Student: The target is a nuclear transport factor 2 family protein from an Acidobacteriota bacterium: MNEQKNTETARRAYDLFKAGDIESLMGLYTDDASWESPKTENVAHSGKRKGKQQMLEFMSLVGEHSENIHFEPRETIAQGNKVVVLGDYRWRIPATGKEYESDFVHVCTFNDDGKITSFKEYLDTAAARDAYTASAQAA

The starting design is a 69-residue minibinder: MFFFFFDDDDENKLRNIVRNLRILEYYRKYYLENPEDADPEQLIAIARKIPILKRVRPKLERKLARRRR

Folding the sequences together gives this model.
Amino acid sequence: MNEQKNTETARRAYDLFKAGDIESLMGLYTDDASWESPKTENVAHSGKRKGKQQMLEFMSLVGEHSENIHFEPRETIAQGNKVVVLGDYRWRIPATGKEYESDFVHVCTFNDDGKITSFKEYLDTAAARDAYTASAQAA
Amino acid sequence: MFFFFFDDDDENKLRNIVRNLRILEYYRKYYLENPEDADPEQLIAIARKIPILKRVRPKLERKLARRRR
């Protein structure tokens, strides 16, 4: 298990995500990898997803419901088979006209082949929920 | 160093449209290659969204180009 190589993979994943190169991004993950964001009211992409099809759905929902303003993976910490990425991002929610900004933590777990087997996000869910909530939301 | 506040909104929109088109086109390809996984409602939604984004993209590109003249 190579902490430096896993860190490089995790950093490459952000470049691919920003570019929309979803095919290459999915290639960094195992076929049955888990992908989790905290379940948050009115945030359609939130919750736990498993496998390629559900990861594609996640990416599609993010693109449909939000506009990225910036996305900065600033710091990485690697130990054993895990890489933890600390950063921040800002999003605009077209349906509500609101924006939110949050620090995030991403925990990426790797197998011995250097593929990501799980991804878990932590963020300011109150900020996200407030941004996705309008007086007549989700109609 | 530099702040590009007026270009940020339109440039952000264009970057997000380009990114979303790449995602949706791959998602459509995925369903064509894996028809047993296809959800008819999702296929209809993808088919509807792609032409809209393809129509909006060149309008934003022209708008940004005019602002730089």

How does it sit?

Tutor: Every structure and outcome here is computed, not measured. The binder's first helix lies across a largely helical patch of the target. Its Asn12 and Asn16 meet the target's strand at Glu67 to Ile69, while Arg19, Asn20 and Arg22 hydrogen-bond to target backbone. Further along, Ile23, Tyr26, Tyr27 and Tyr30 cover a surface that includes target Ile22, Leu56 and Met59. The second helix contributes Lys49, which pairs with target Glu64.

Student: Would Arg19→Glu count as an affinity-maturing mutation?

Tutor: No, predicted affinity erodes sharply. Arg19 rests against target Phe17 and hydrogen-bonds to its backbone, whereas the variant has no reliable docked position. Glutamate is shorter, oppositely charged and unable to donate a hydrogen bond, which probably makes it a poor substitute. The starting design remains the template, the best so far and the basis for further mutations.

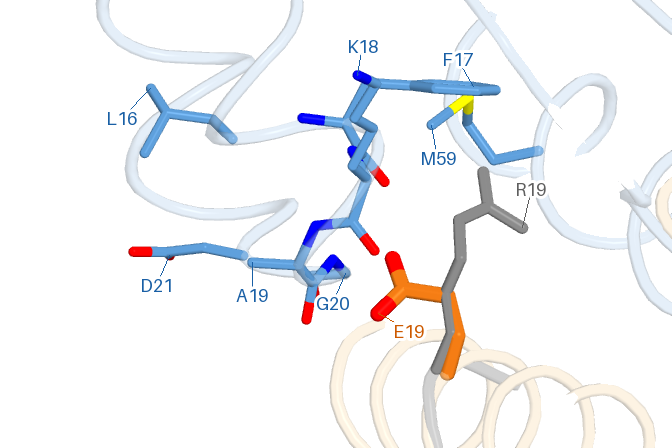
Arg19→Glu overlaid on the earlier pose near target Phe17, Lys18 and Ala19, with the old side chain gray, the new one orange and target residues blue. The close-ups each come from a single predicted structure, whose polar contacts are dashed; the description keeps to bonds found in a majority of the models.

Student: Does Arg22→Asn/Ile23→Phe/Tyr30→Met weaken binding?

Tutor: Yes, the prediction is far weaker. In the template, Arg22 touches target Ala19 and Gly20, Ile23 sits on target Met59, and Tyr30 covers target Gln53 and Leu56. The variant cannot be placed with confidence. Phenylalanine may be too bulky at 23, but the three mutations can't be judged separately.

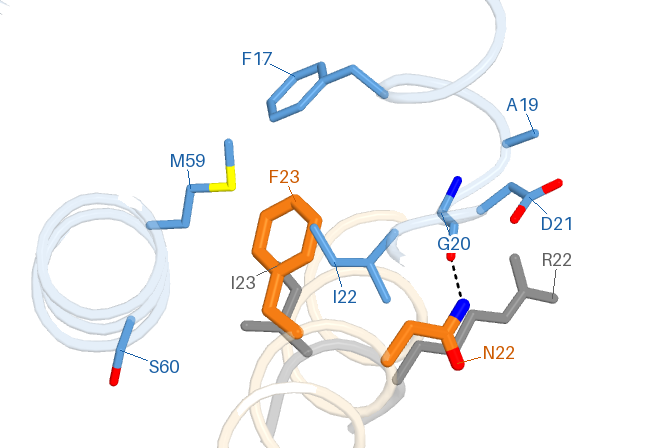
Ile23→Phe and Arg22→Asn near target Ala19, Gly20, Ile22 and Met59.

Student: Does Asn20→Leu/Asp37→Gln hurt binding?

Tutor: No, it is predicted to help, and this design becomes the template. Leu20 gives up asparagine's hydrogen bond to the backbone of target Gly63 but lies against both Gly63 and Glu64. Gln37, in a loop, just grazes target Gln53. The binder's Ile23 also gains contact with target Ser60, and Tyr31 settles against Gln53. Glycine leaves room for a nonpolar neighbour, so leucine plausibly fits well, though either mutation could contribute.

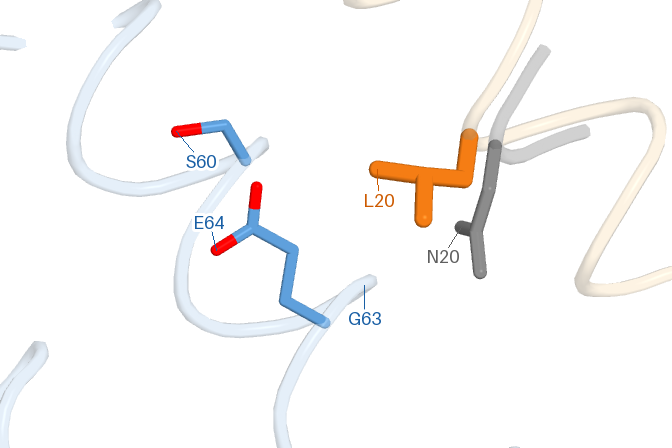
Asn20→Leu beside target Ser60, Gly63 and Glu64.

Student: Is the Lys49→Asn variant a stronger binder?

Tutor: No, it is expected to be much weaker. Lys49 reaches from the second helix to form a salt bridge with target Glu64. Asparagine has neither the length nor the charge for that, and no convincing complex emerges. The charge pair seems to help hold the binder in place.

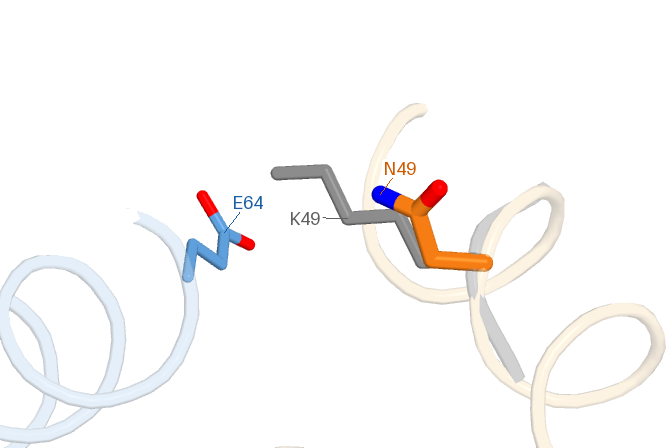
Lys49→Asn overlaid on the earlier pose beside target Glu64.

Student: Does Arg15→Asn/Arg22→Ala weaken or strengthen the association?

Tutor: Neither, in the prediction, so the template stays. Asn15 loses arginine's hydrogen bond to the backbone of target Asn68. Ala22 loses the one to target Ala19 but still touches target Gly20. Both arginines look dispensable, so a hydrogen bond in a structure need not be an important one.

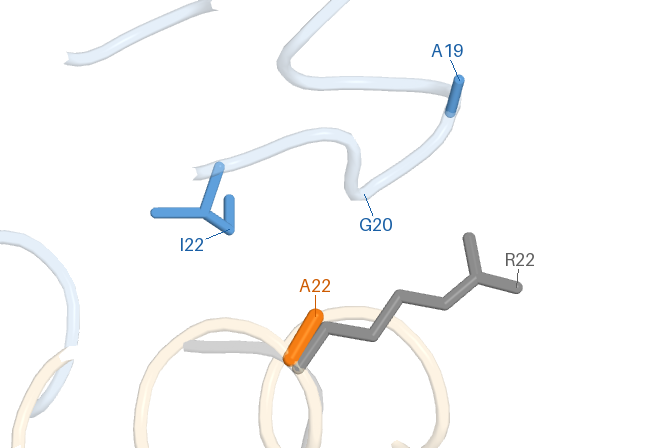
Arg22→Ala near target Ala19, Gly20 and Ile22.

Student: Would Pro58→Ala mature affinity?

Tutor: Yes, computed affinity improves, and the mutation is carried forward. Position 58 lies in the second helix, and neither residue makes steady contact with the target. Elsewhere, the binder's Asn12 gains a hydrogen bond to the backbone of target Asn68. Proline disrupts helical hydrogen bonding while alanine favors helices, so the benefit may come from a steadier binder.

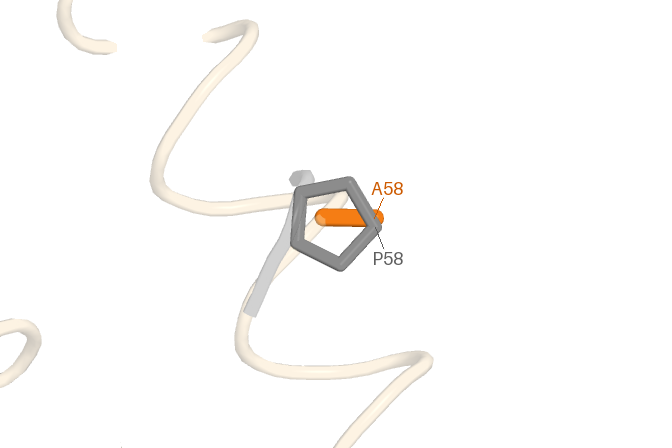
Pro58→Ala, with no target residue near enough to be drawn.

Student: Does Arg19→Leu/Ile23→Gln weaken binding?

Tutor: Yes, predicted binding falls steeply. The template has Arg19 against target Phe17, and Ile23 nestled among target Ile22, Met59 and Ser60. The variant finds no dependable pose. It removes a positive charge at one site and puts a polar amide into a mostly greasy spot at the other, and either could be responsible.

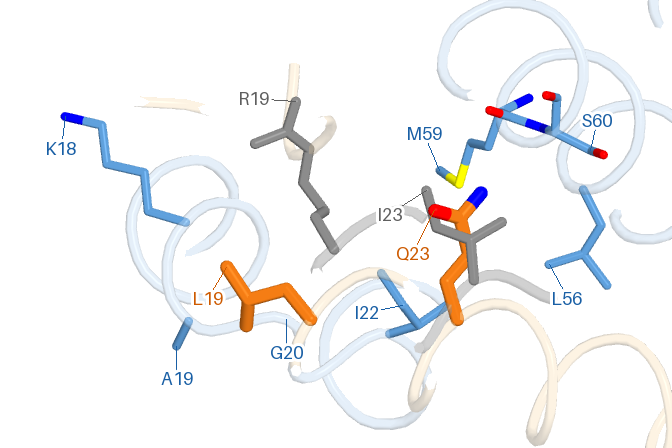
Ile23→Gln and Arg19→Leu near target Lys18, Ile22, Met59 and Ser60.

Student: Does Asn12→Leu/Tyr27→Lys/Tyr30→Glu hurt binding?

Tutor: Yes, the modelled binding suffers. Leu12 trades a backbone hydrogen bond for packing along target Glu67, Asn68 and Ile69. Lys27 keeps contact with target Leu56 but loses tyrosine's contacts with Gln53, Glu57 and Ser60. Glu30 only brushes target Gln53, where tyrosine covered Lys52, Gln53 and Leu56. Losing the aromatic cover is a likely cause, though no one mutation is isolated.

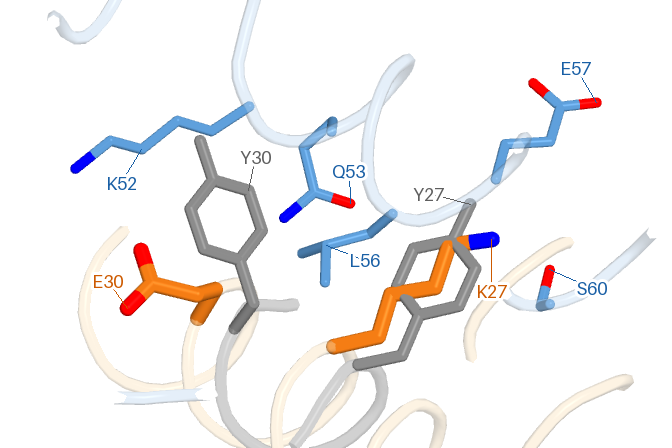
Tyr27→Lys and Tyr30→Glu near target Lys52, Gln53, Leu56, Glu57 and Ser60.

Student: Is the Leu20→Gln/Ile23→Gly variant a stronger binder?

Tutor: No, it is predicted to be far weaker. Gln20 hydrogen-bonds to the backbone of target Gly63 but no longer lies against Glu64. Gly23 has no side chain to fill the space by target Ile22, Met59 and Ser60. The binder's Arg19 also shifts from target Phe17 to Lys18, and a new salt bridge from Arg22 to target Asp21 doesn't rescue the design. I suspect the gap at 23, perhaps along with glycine's tendency to loosen helices.

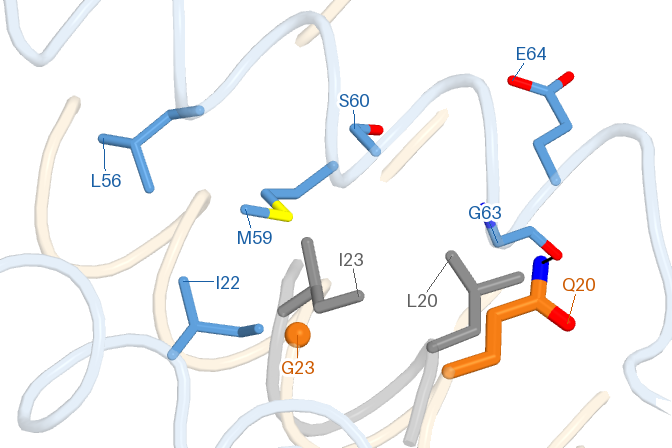
Leu20→Gln and Ile23→Gly near target Ile22, Met59, Ser60, Gly63 and Glu64.

Student: Does Arg22→Asn/Ile23→Ser weaken or strengthen the association?

Tutor: It weakens the predicted association greatly. Asn22 hydrogen-bonds to the backbone of target Gly20 instead of Ala19. Small, polar Ser23 only skims target Ile22, Leu56 and Met59, and the binder's Tyr26 loses contact with target Ile22. Since alanine was tolerated at 22, serine is the likelier culprit.

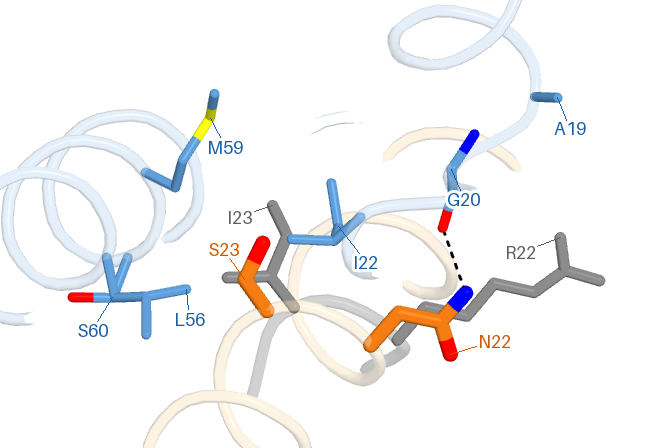
Ile23→Ser and Arg22→Asn near target Ala19, Gly20, Ile22 and Met59.

Student: Would Asn16→Thr/Arg19→Glu be an affinity-maturing change?

Tutor: No, expected affinity drops a long way. In the template, Asn16 lies along target Glu67 and Asn68, bonding to the latter's backbone, and Arg19 meets target Phe17. The variant has no trustworthy placement. Glutamate at 19 was enough to cause that in the starting design, so we learn little about threonine at 16.

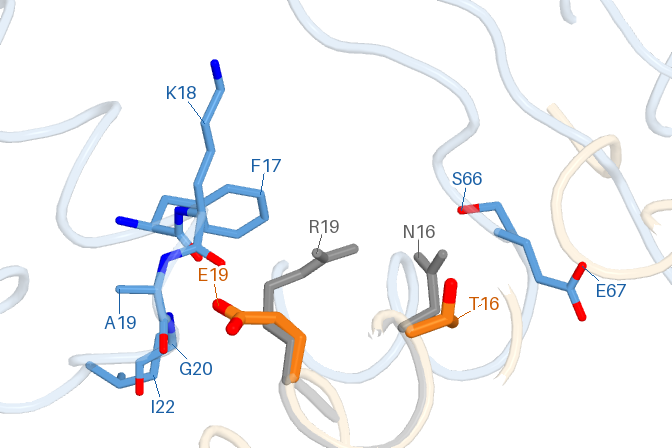
Arg19→Glu and Asn16→Thr overlaid on the earlier pose near target Phe17, Ser66 and Glu67.

Student: Does Arg22→Lys/Tyr27→Phe/Arg69→Gln weaken binding?

Tutor: No, it strengthens predicted binding, and this becomes the template. Lys22 preserves arginine's contacts with target Ala19 and Gly20. Phe27 stays on target Leu56 and Glu57, while losing the contact with Ser60 and the hydrogen bond to Gln53. The binder's position 69 has no steady target contact before or after. These contacts don't explain the gain, but they suggest that position 27 can do without its hydroxyl.

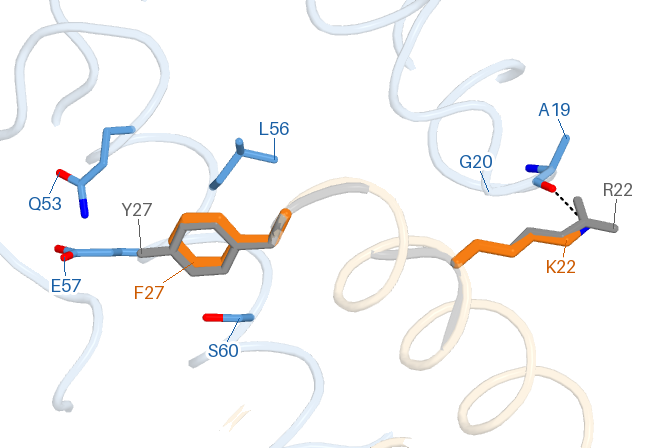
Tyr27→Phe and Arg22→Lys near target Ala19, Gly20, Gln53, Leu56 and Glu57.

Student: Does Leu24→Ile/Tyr26→Phe hurt binding?

Tutor: Yes, it hurts in the prediction. Leu24 lightly touches target Ser60 and Glu64, and isoleucine grazes only Ser60. Phe26 retains tyrosine's contacts with target Ile22, Glu23 and Leu56 but no longer reaches Met26. The hydroxyl's extra reach may matter here, or the branching of isoleucine may suit the helix less well.

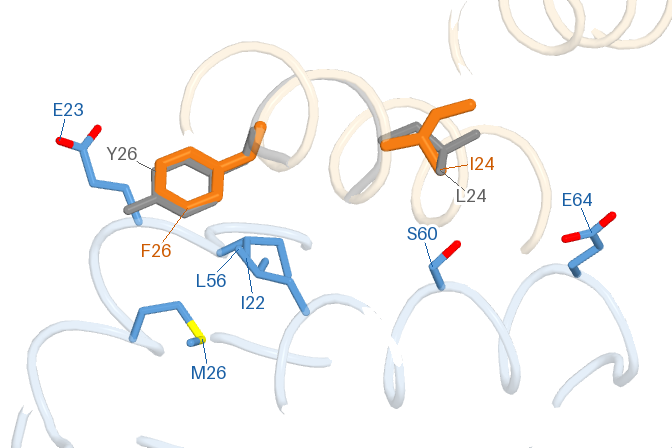
Tyr26→Phe and Leu24→Ile near target Ile22, Glu23, Met26, Leu56 and Ser60.

Student: Is Tyr30→Glu by itself a stronger binder?

Tutor: No, it is modelled as weaker. Tyrosine spreads over target Lys52, Gln53 and Leu56, whereas glutamate scarcely reaches Leu56. The binder's Tyr31 also loses its hydrogen bond to target Gln53, although Phe27 picks up contact there. One might expect an acid to pair with target Lys52, but no salt bridge appears. This spot seems to prefer a broad ring.

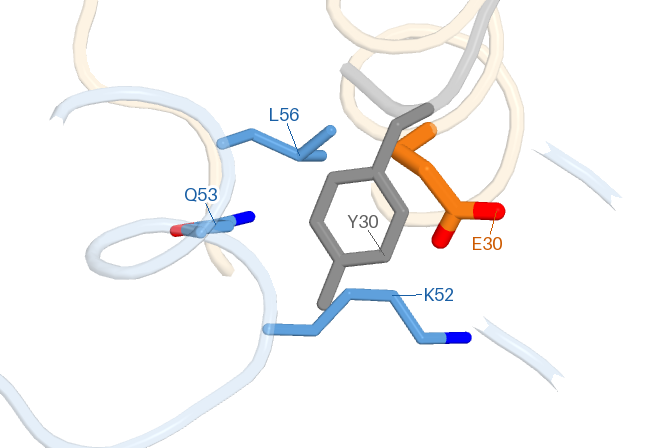
Tyr30→Glu beside target Lys52, Gln53 and Leu56.

Student: Does Tyr31→Gly weaken or strengthen the association?

Tutor: It does neither to the computed association, and the template keeps its tyrosine. Gly31 loses both the packing and the hydrogen bond with target Gln53. Meanwhile, the binder's Phe27 gains contact with target Gln53 and Ser60, which may compensate. Neighbouring tyrosines can evidently differ in importance.

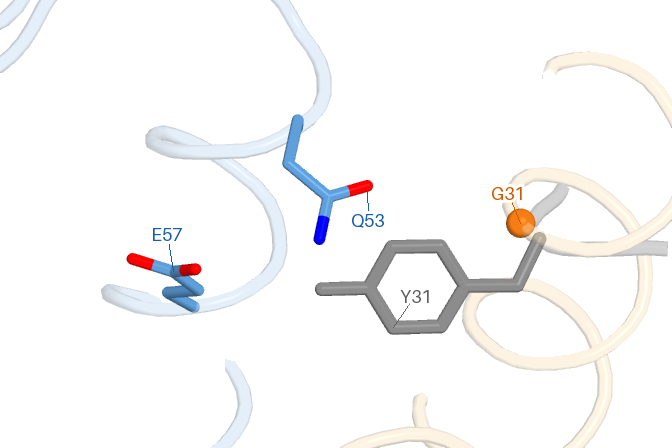
Tyr31→Gly near target Gln53 and Glu57.

Student: Would Ile23→Val/Phe27→Trp/Gln37→Asn mature affinity?

Tutor: No, predicted affinity erodes badly. Val23 touches the same target residues as isoleucine, Trp27 adds target Ser60 to the ring's contacts, and Asn37 still grazes target Gln53. Elsewhere, Lys22 loses its bond to target Ala19, and Tyr30 loses target Lys52. Those small changes don't readily explain so large a drop. Valine may underfill its site, or tryptophan may nudge the helix out of position.

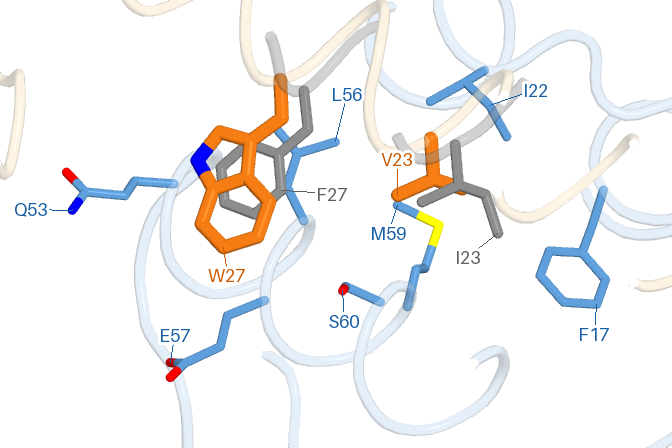
Ile23→Val and Phe27→Trp near target Ile22, Leu56, Glu57, Met59 and Ser60.

Student: Does Phe6→Ser/Ala47→Ser weaken binding?

Tutor: No, predicted binding looks unaffected, and the template stays. Position 6 is in a loop and position 47 is in the second helix. Neither holds a steady contact with the target before or after, which fits the lack of effect.

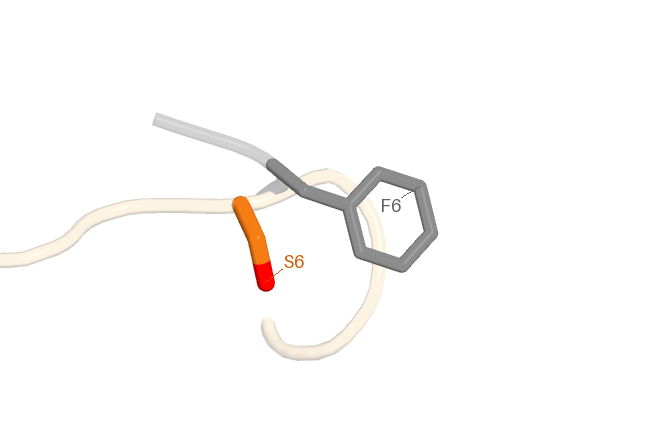
Phe6→Ser, with no target residue close enough to be shown.

Student: Which design is best overall?

Tutor: The one carrying Asn20→Leu/Arg22→Lys/Tyr27→Phe/Asp37→Gln/Pro58→Ala/Arg69→Gln: MFFFFFDDDDENKLRNIVRLLKILEYFRKYYLENPEQADPEQLIAIARKIPILKRVRAKLERKLARRRQ

It is predicted to bind far better than the start, and its interface is modelled with confidence.

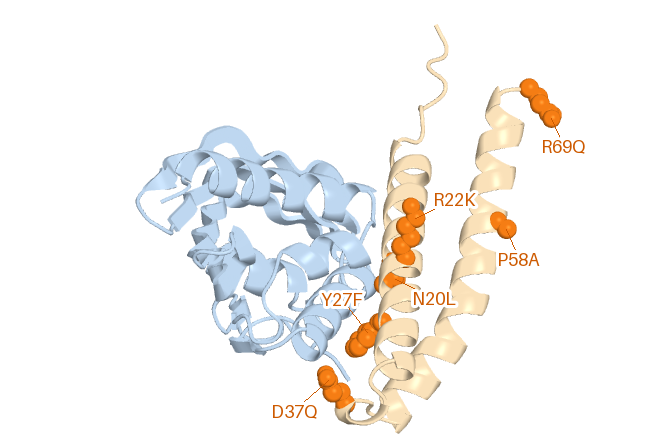
The final complex, with the target pale blue, the binder pale orange and side chains that differ from the start as orange spheres.

Student: So what does this target want from a binder?

Tutor: The predictions favor a helix that presents nonpolar and aromatic side chains to the target's Ile22, Leu56 and Met59. On the binder, that means isoleucine at 23, tyrosine at 26 and 30, and phenylalanine or tyrosine at 27, with leucine at 20 over target Gly63. They also favor Arg19 against target Phe17 and Lys49 paired with target Glu64. Asn12 and Asn16 bond to the target's strand, though their importance is less certain. Positions 15, 22 and 31 look forgiving, and alanine is preferred to proline at 58.

The clearest things to avoid are glutamate at 19 or 30 and losing the lysine at 49. Be wary of replacing Ile23 as well: every design that does so is predicted to bind far worse, although each carries other mutations too.